Side-chain swaps in a nanobody against a crustacean fatty acid-binding protein

The target, fatty acid-binding protein 1 from Eumalacostraca: MSIAGKYVLSGNEKYADWLSAVGIPADLAAKLEAAKPSLDVTQSGNDIVIKTTAGDKNFTNTITLGKESQATLPGGIEYTVKLTLSGTTLNGTWDFGGKTGTATVEFTADGVTQTMIYNNIASKRIYSRQ

The starting nanobody (VHH): QVQLQESGGGLVQAGGSLRLSCAASEHLIFVKSVGWFRQAPGKEREFVAAIRWKDDSTYYADSVKGRFTISRDNAKRTQYLQMSSLKPEDTAVYYCAALFLSDNPTDDDEYDYWGQGTQVTVSS

Backbone model:
């Protein structure tokens, strides 16, 4: 199974809580949690290219395995990640305004689960494969 | 909830100076830009100045270039608008604003949070 594919957000768990904990104002965190982005993921060697569409916004991130790379929240807010790939699971860390935690992105036949952990908050973004 | 509070407005003679301050809540750490807008009676609100969080790039309306300077102090979570060589046409309510979700710092419709405004009156 390839990680390449098209995905659409189907669920969240504690994402607004995580956004608030990392410093996003609570009313913006709720607005960002309500967004339903779709992803177009391709891989070329050590580069994973993720094209995101959310409403009238679109953006592209290139995750270079083993290196610090730019990521983007819904709404266009930028942060950094450093991820490695084991099988079809990305593992590593995120850095968001000087706060840091763990990131896991698990690709399956059914979709993608992104888990972002900060302190005692384990947030999830769950995407269905199209 | 984000709150912005302006201070430093008042009455000043033409040619004088004022410094406006905008104090922000502790939740502005991911702001993209902070800016100042102004509205005179009977006119539309207009852009004055903005500073980008990431690299301190500044933007100014043509009508204030060379006279106004925007700056920020991240440790105090405060931004400033230094106004010099003030003219009667600078008379307006000045609003500070914070932009989180857009890359267009000069468009007032894109700003997410606004202060209540501070009156600046420049007498001839």
């Amino acid at each position: 199974m390839s990680i390449a594919g098209k995905y659409v957000l189907s669920g969240n768990e504690k994402y607004a809580d995580w956004l608030s904990a990392v410093g996003i104002p609570a009313d913006l965190a709720a607005k960002l949690e309500a967004a339903k982005p779709s992803l177009d993921v391709t891989q070329s060697g050590n580069d994973i290219v993720i094209k995101t569409t959310a409403g009238d916004k679109n953006f592209t991130n290139t995750i270079t395995l083993g290196k610090e790379s730019q990521a983007t929240l819904p709404g266009g807010i930028e942060y950094t990640v450093k991820l490695t790939l084991s099988g079809t699971t990305l593992n590593g860390t995120w850095d968001f305004g000087g706060k840091t935690g763990t990131a896991t992105v698990e690709f399956t036949a059914d979709g993608v689960t992104q888990t972002m952990i900060y302190n005692n908050i384990a947030s999830k973004r769950i995407y269905s494969r199209q | 909830q984000v709150q912005l509070q302006e201070s430093g407005g008042g009455l000043v003679q033409a040619g004088g100076s004022l410094r406006l301050s905008c104090a922000a809540s502790e939740h502005l750490i991911f702001v993209k830009s902070v800016g100042w807008f102004r509205q005179a009676p009977g006119k539309e609100r207009e852009f004055v100045a903005a500073i980008r969080w990431k690299d301190d790039s500044t933007y100014y309306a043509d009508s204030v270039k060379g006279r106004f300077t925007i700056s920020r102090d991240n440790a105090k979570r405060t931004q400033y608008l230094q106004m010099s060589s003030l003219k009667p046409e600078d008379t307006a309510v000045y609003y500070c604003a914070a932009l989180f979700l857009s890359d267009n710092p000069t468009d007032d419709d894109e700003y997410d949070y606004w202060g209540q405004g501070t009156q600046v009156t420049v007498s001839s």

The structures and binding effects described here all come from computation, and none was measured in a laboratory. Residues are numbered sequentially along each chain, not by an antibody convention.

The site combined a helical stretch of the target, running from Val22 through the Gly23–Pro25 loop to Leu32, with neighbouring strands and loops bearing Lys57, Gly75–Glu78, Phe96 and Gly97. It was largely nonpolar, with a few charges. In the starting model, the binder's CDR1 laid Phe30 against target Val22, Gly23, Ile24, Ile77, Phe96 and Gly97, while its Lys32 hydrogen-bonded to the backbone of target Gly76. Lys54 of CDR2 formed a salt bridge with target Glu78. From CDR3, Phe100, Leu101 and Tyr113 gathered around target Leu28, with Tyr113 also hydrogen-bonded to target Asp27. Framework Val2 rested on target Pro25.

Each candidate carried one swap in the binder and was compared with the running best, initially the starting design.

1. The Ile29→Leu variant was predicted to bind the target about as well as the running best. This CDR1 side chain went from grazing target Val22 to grazing Gly23, and binder Leu101 picked up a contact with target Leu32. Exchanging similar hydrocarbons at a lightly engaged position apparently mattered little, and Ile29 stayed.

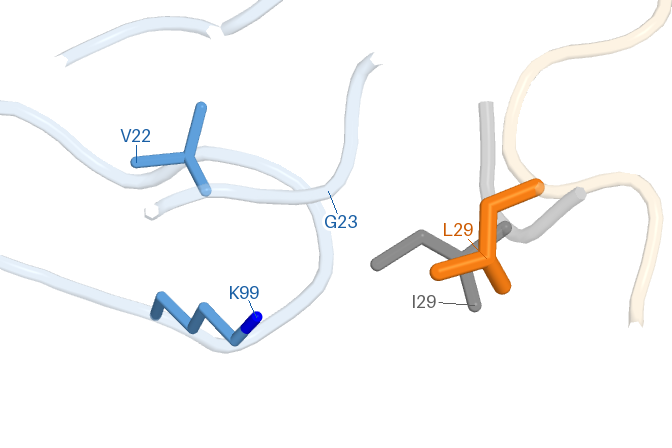
The Ile29→Leu swap near target Val22, Gly23 and Lys99, with the old side chain in gray, the new one in orange and target residues in blue. The close-ups each come from a single predicted structure, whose polar contacts are dashed; the text counts only contacts that most of the models share.

2. Ser102→Gly likely favored complex formation. Both serine and glycine at this CDR3 position only brushed target Lys57, but the binder's adjacent Asp103 now formed a salt bridge with that lysine. Glycine can adopt backbone angles that other residues find costly, which may have let the loop bring the opposite charges together. This candidate became the running best.

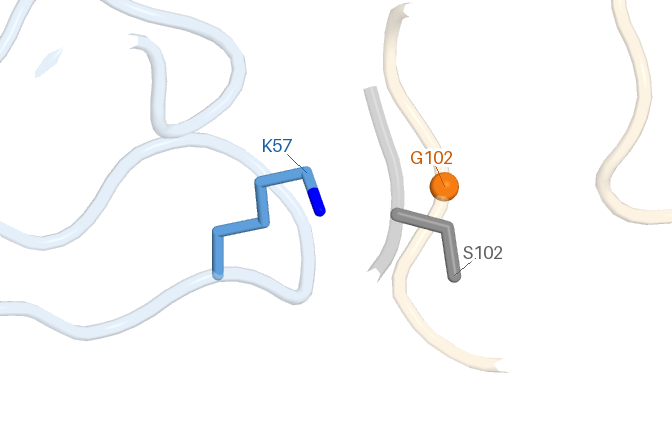
The Ser102→Gly swap beside target Lys57.

3. Leu101→Tyr left the nanobody a weaker binder in the prediction. The CDR3 leucine had nestled against target Leu28 and Leu32, its backbone hydrogen-bonded to target Lys57. Tyrosine preserved all of that and added side-chain contacts with Lys31, Lys57 and Gly75, but binder Tyr113 lost its hold on target Leu28. The rigid ring probably fitted less well and disturbed its neighbour, despite touching more of the target. Leu101 was retained.

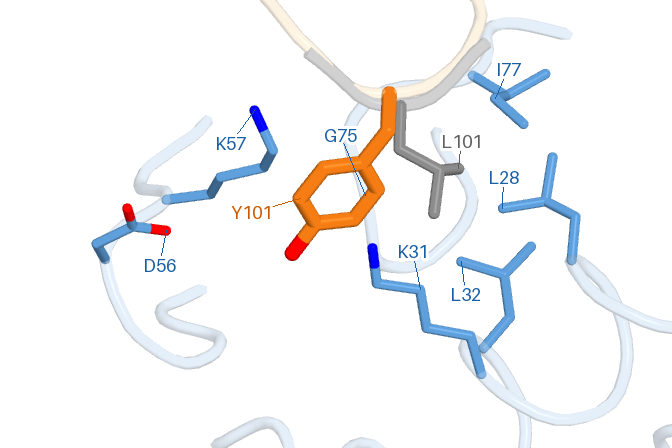
The Leu101→Tyr swap among target Leu28, Lys31, Leu32, Lys57 and Gly75.

4. The modelled interaction made by the Val31→Ala variant roughly kept the strength of the running best. Neither residue at this CDR1 position touched the target consistently, so trimming the side chain gave up nothing at the interface. Binder Lys32 settled against target Gly76 without evident benefit, and the swap was not kept.

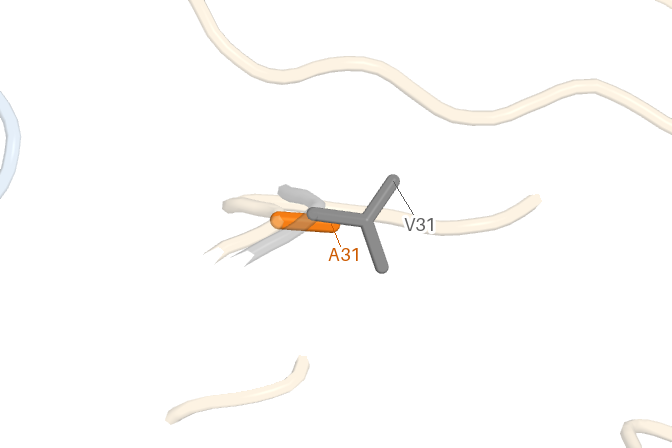
The Val31→Ala swap, with no target residue close enough to be drawn.

5. Between the running best and the Gly102→Leu variant, the better predicted binder was the running best, by a wide margin. Glycine had skimmed target Lys57, and leucine did little more, skimming Lys57 and Gly75. Binder Lys32 gained a hydrogen bond to the backbone of target Gly76, but that did not compensate. The bulky side chain found no real nonpolar partner and presumably restricted the loop. Gly102 stayed.

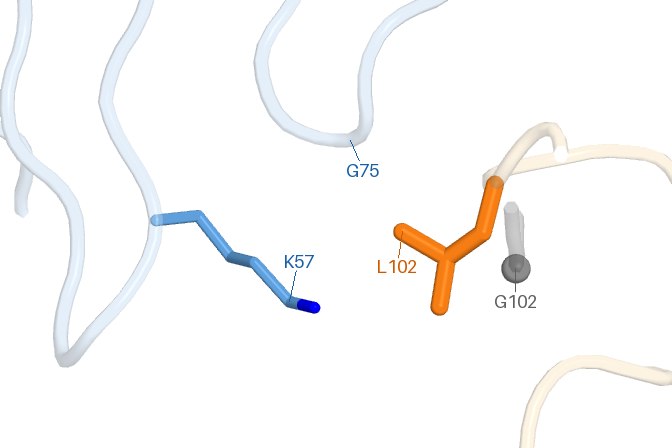
The Gly102→Leu swap near target Lys57 and Gly75.

6. The Phe30→Gly variant was expected to bind more avidly than the running best. The CDR1 phenyl ring had covered target Val22, Gly23, Ile24, Phe96 and Gly97, whereas glycine came only lightly against Ile77 and Phe96. Binder Ile29, however, now sat against target Gly23 and Phe96, taking over part of that surface. Removing the ring seems to have let the loop settle with isoleucine as its hydrophobic anchor. The swap was carried forward alongside Gly102.

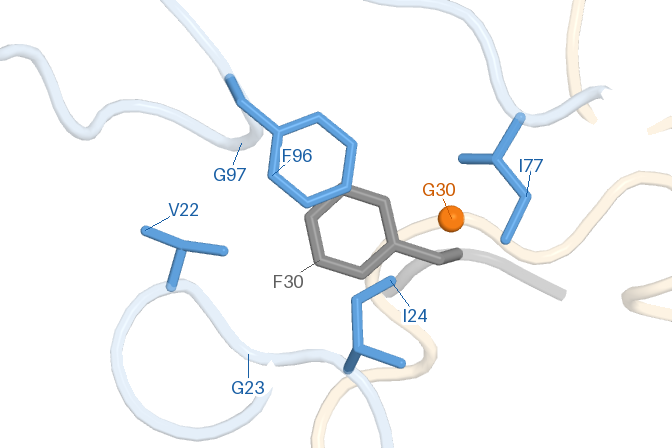
The Phe30→Gly swap facing target Val22, Gly23, Ile24, Ile77, Phe96 and Gly97.

7. Gly102→Glu likely disfavored complex formation. Glutamate turned glycine's glancing contact with target Lys57 into a salt bridge, which looked attractive chemically. But binder Asp103 had already paired with that lysine, and a further acid may have added too little to pay for the loss of glycine's backbone freedom. The running best was unchanged.

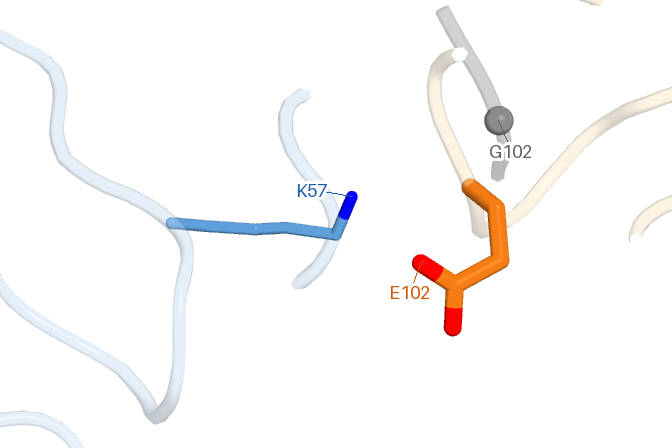
The Gly102→Glu swap beside target Lys57.

8. Phe100→Tyr made the nanobody a stronger binder by computation. This CDR3 ring lay against target Pro25 and Leu28 both before and after, a natural arrangement, since aromatic faces stack well on proline and against leucine. No new hydrogen bond to the target appeared, so the contacts did not explain the advantage of the hydroxyl. Tyr100 joined Gly30 and Gly102 in the running best.

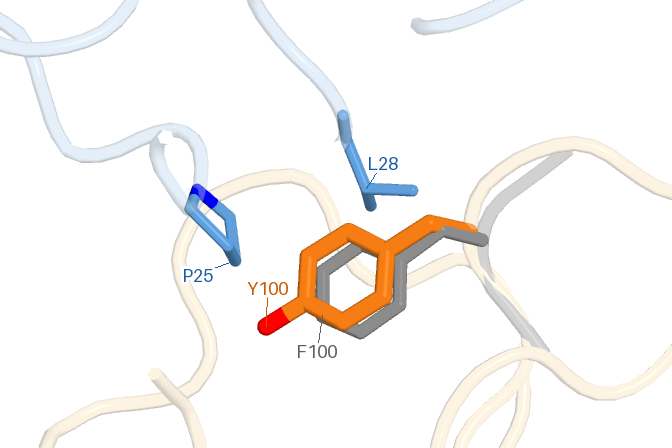
The Phe100→Tyr swap against target Pro25 and Leu28.

9. The predicted interaction made by the Gly30→Asn variant lost a great deal of strength against the running best. Glycine had lain lightly against target Ile24, Ile77 and Phe96. Asparagine pressed on Phe96, while binder Ile29 lost its contact with that ring. Binder Lys32 also shifted, giving up its side-chain contact with target Gly76 and moving its hydrogen bond from the Gly75 backbone to that of Gly76, and binder Leu101 reached target Ile77. As with phenylalanine, a side chain here seemed to compete with Ile29, and this one brought a polar amide to a greasy patch. Gly30 stayed.

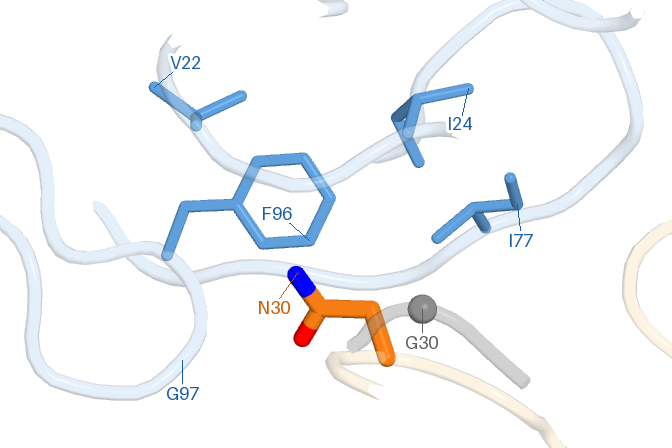
The Gly30→Asn swap near target Val22, Ile24, Ile77, Phe96 and Gly97.

10. Of the running best and the Asp112→Phe variant, the running best was expected to be much the better binder. The CDR3 aspartate had leaned on target Leu28, and phenylalanine reached both Leu28 and Lys31. Around it, binder Leu101 gained contacts with target Lys31 and Gly75 but lost its backbone hydrogen bond to Lys57, and binder Tyr113 came away from Leu28. The ring apparently rearranged CDR3 at a cost that outweighed both its extra contact and the separation of binder Lys32 from the like-charged target Lys57. Asp112 was retained.

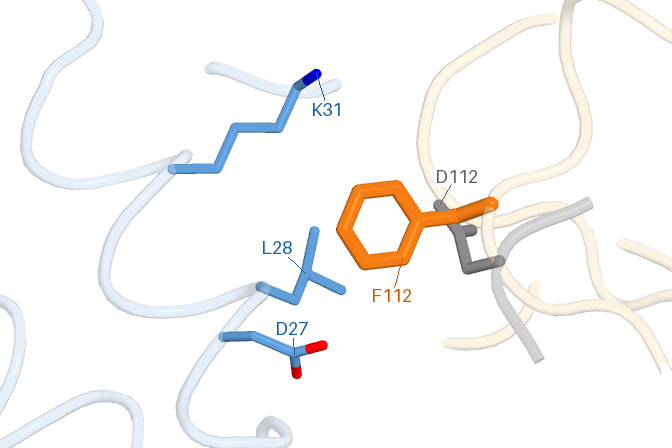
The Asp112→Phe swap near target Asp27, Leu28 and Lys31.

11. The Leu101→Ala variant was likely to bind far less avidly than the running best. Alanine kept the backbone hydrogen bond to target Lys57 and touched Gly75, but the contacts with Leu28 and Leu32 were gone. Binder Lys32 moved away from target Lys57 and hydrogen-bonded to the Gly76 backbone, and binder Lys54 bonded to target Gln70, yet these polar gains did not make up the loss. Taken with the tyrosine result, this suggested a hydrophobic spot sized for leucine, which stayed.

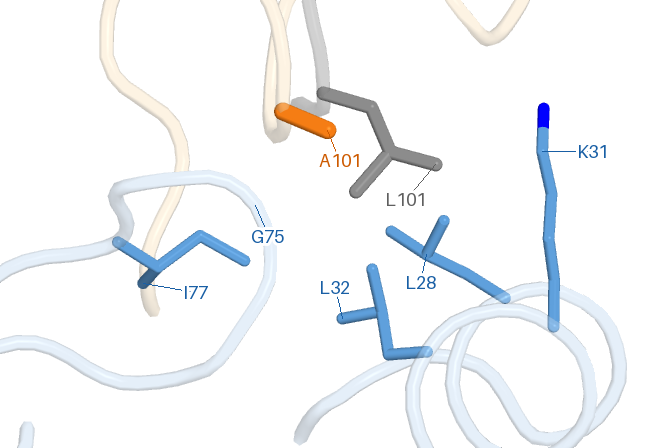
The Leu101→Ala swap among target Leu28, Lys31, Leu32, Gly75 and Ile77.

12. Asp108→Pro likely left complex formation about where it was. Neither residue made a lasting contact with the target, and this part of CDR3 seemed to tolerate both the lost charge and proline's constrained backbone. The swap was not carried forward.

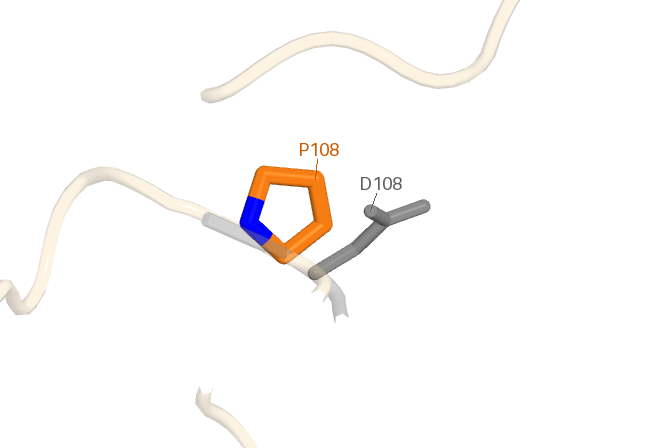
The Asp108→Pro swap, with no target residue near enough to be shown.

13. Asp112→His was predicted to leave the nanobody a much weaker binder. Histidine gave up the aspartate's contact with target Leu28 and found no stable replacement. Binder Leu101 gained contacts with target Gly75 and Ile77, and binder Lys32 again drew away from target Lys57. Both rings tried here altered the contacts of Leu101, so the small, acidic aspartate may have helped hold CDR3 in shape, although size and charge could not be told apart. Asp112 stayed.

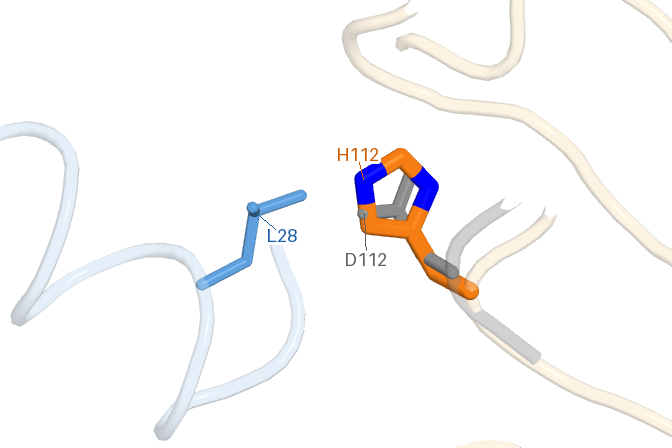
The Asp112→His swap near target Leu28.

14. The computed interaction made by the Tyr100→Leu variant fell far short of the running best in strength. Tyrosine had covered target Pro25 and Leu28, but with leucine the nanobody could not be placed reliably on the target, so its contacts could not be read. Since both phenylalanine and tyrosine had sat well here, the surface probably needed a broad, flat ring as well as hydrophobicity. Tyr100 was kept.

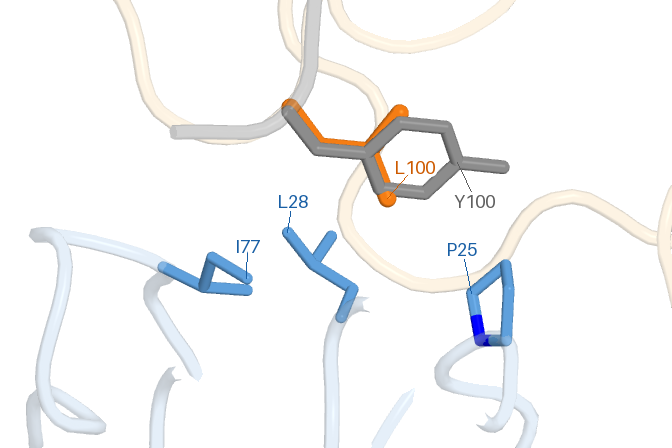
The Tyr100→Leu swap near target Pro25, Leu28 and Ile77.

15. Of the running best and the Ser33→Ala variant, neither was clearly the better binder in the prediction. This CDR1 position had no persistent contact with the target in either form, so the hydroxyl had no evident role at the interface. The running best kept Ser33.

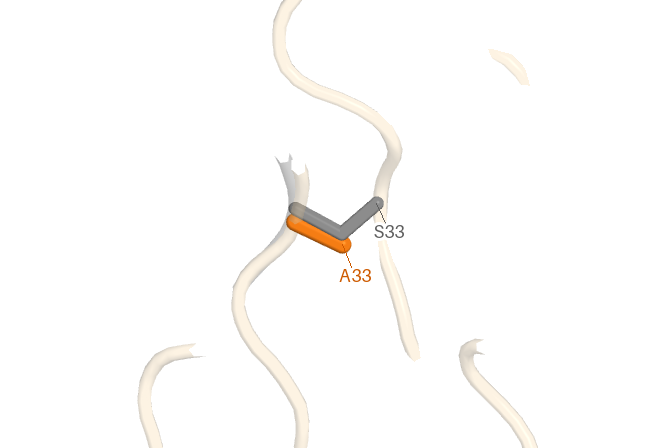
The Ser33→Ala swap, with no target residue within drawing range.

16. The Ile29→Ser variant was expected to bind less avidly than the running best. Isoleucine had spanned target Gly23, Phe96 and Gly97, and serine held on to Gly23 alone. A short polar side chain presumably could not cover this nonpolar patch. The earlier neutral swap to leucine had preserved hydrophobic bulk, and had been made while binder Phe30 still occupied the patch. Ile29 stayed.

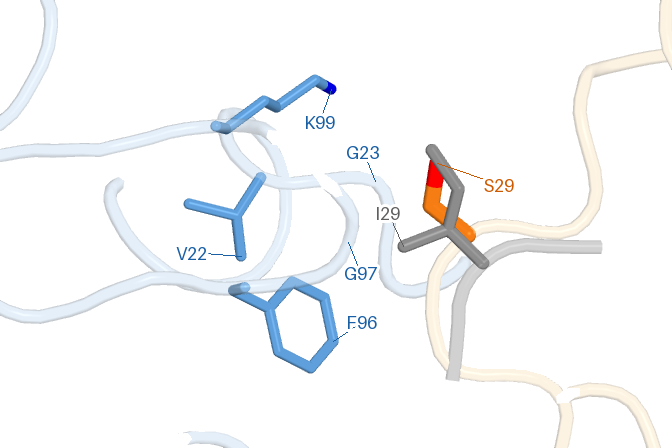
The Ile29→Ser swap near target Val22, Gly23, Phe96, Gly97 and Lys99.

17. Gly102→Arg was predicted to disfavor complex formation. Where glycine had brushed target Lys57, arginine made only a fleeting approach to Asp56, with no salt bridge. A positive charge near Lys57 may have been unwelcome, but serine, leucine and glutamate had also trailed glycine, which pointed to a need for flexibility or space in the loop. Gly102 was retained.

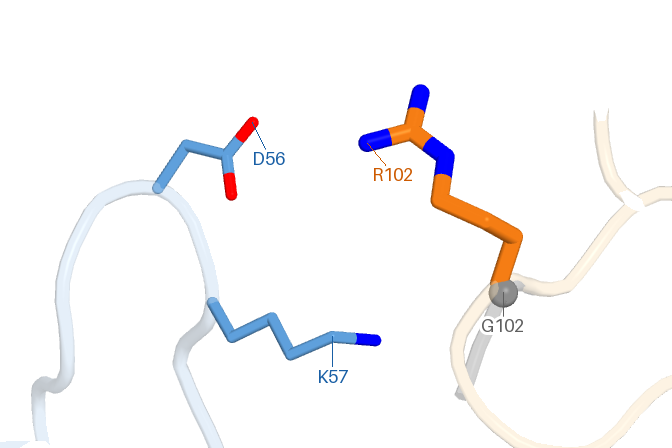
The Gly102→Arg swap near target Asp56 and Lys57.

The best design overall was candidate 8, carrying Phe30→Gly/Phe100→Tyr/Ser102→Gly. It was predicted to bind far better than the starting nanobody, with moderate confidence in the modelled interface.

Its sequence: QVQLQESGGGLVQAGGSLRLSCAASEHLIGVKSVGWFRQAPGKEREFVAAIRWKDDSTYYADSVKGRFTISRDNAKRTQYLQMSSLKPEDTAVYYCAALYLGDNPTDDDEYDYWGQGTQVTVSS

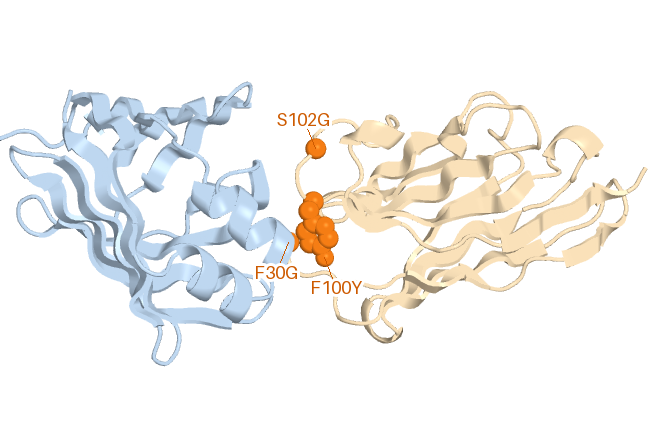
The whole final complex, with the target in pale blue, the binder in pale orange and the side chains that differ from the start as orange spheres.

For this target, the predictions favor a binder that covers two nonpolar patches. On the patch formed by target Pro25, Leu28 and Leu32, they favor an aromatic ring at binder position 100, preferably tyrosine, and a leucine at 101, supported by Asp112 and Tyr113. On the patch formed by target Gly23, Phe96 and Gly97, they favor a hydrophobic side chain such as isoleucine at 29. Glycine is preferred at 30 and 102, apparently because it lets the neighbouring binder residues engage: Ile29 with target Phe96, and Asp103 with target Lys57. The modelled interface also includes binder Lys54 paired with target Glu78, binder Lys32 bonded to the target Gly75 backbone and binder Tyr113 bonded to target Asp27, though none of these residues was varied. Binder positions 31, 33 and 108 tolerated the swaps tried.

The predictions argue against side chains at 30 and 102, leucine in place of the ring at 100, a much smaller or an aromatic residue at 101, a ring at 112 and a small polar residue at 29. Extra contacts are a poor guide here when they come at a neighbour's expense.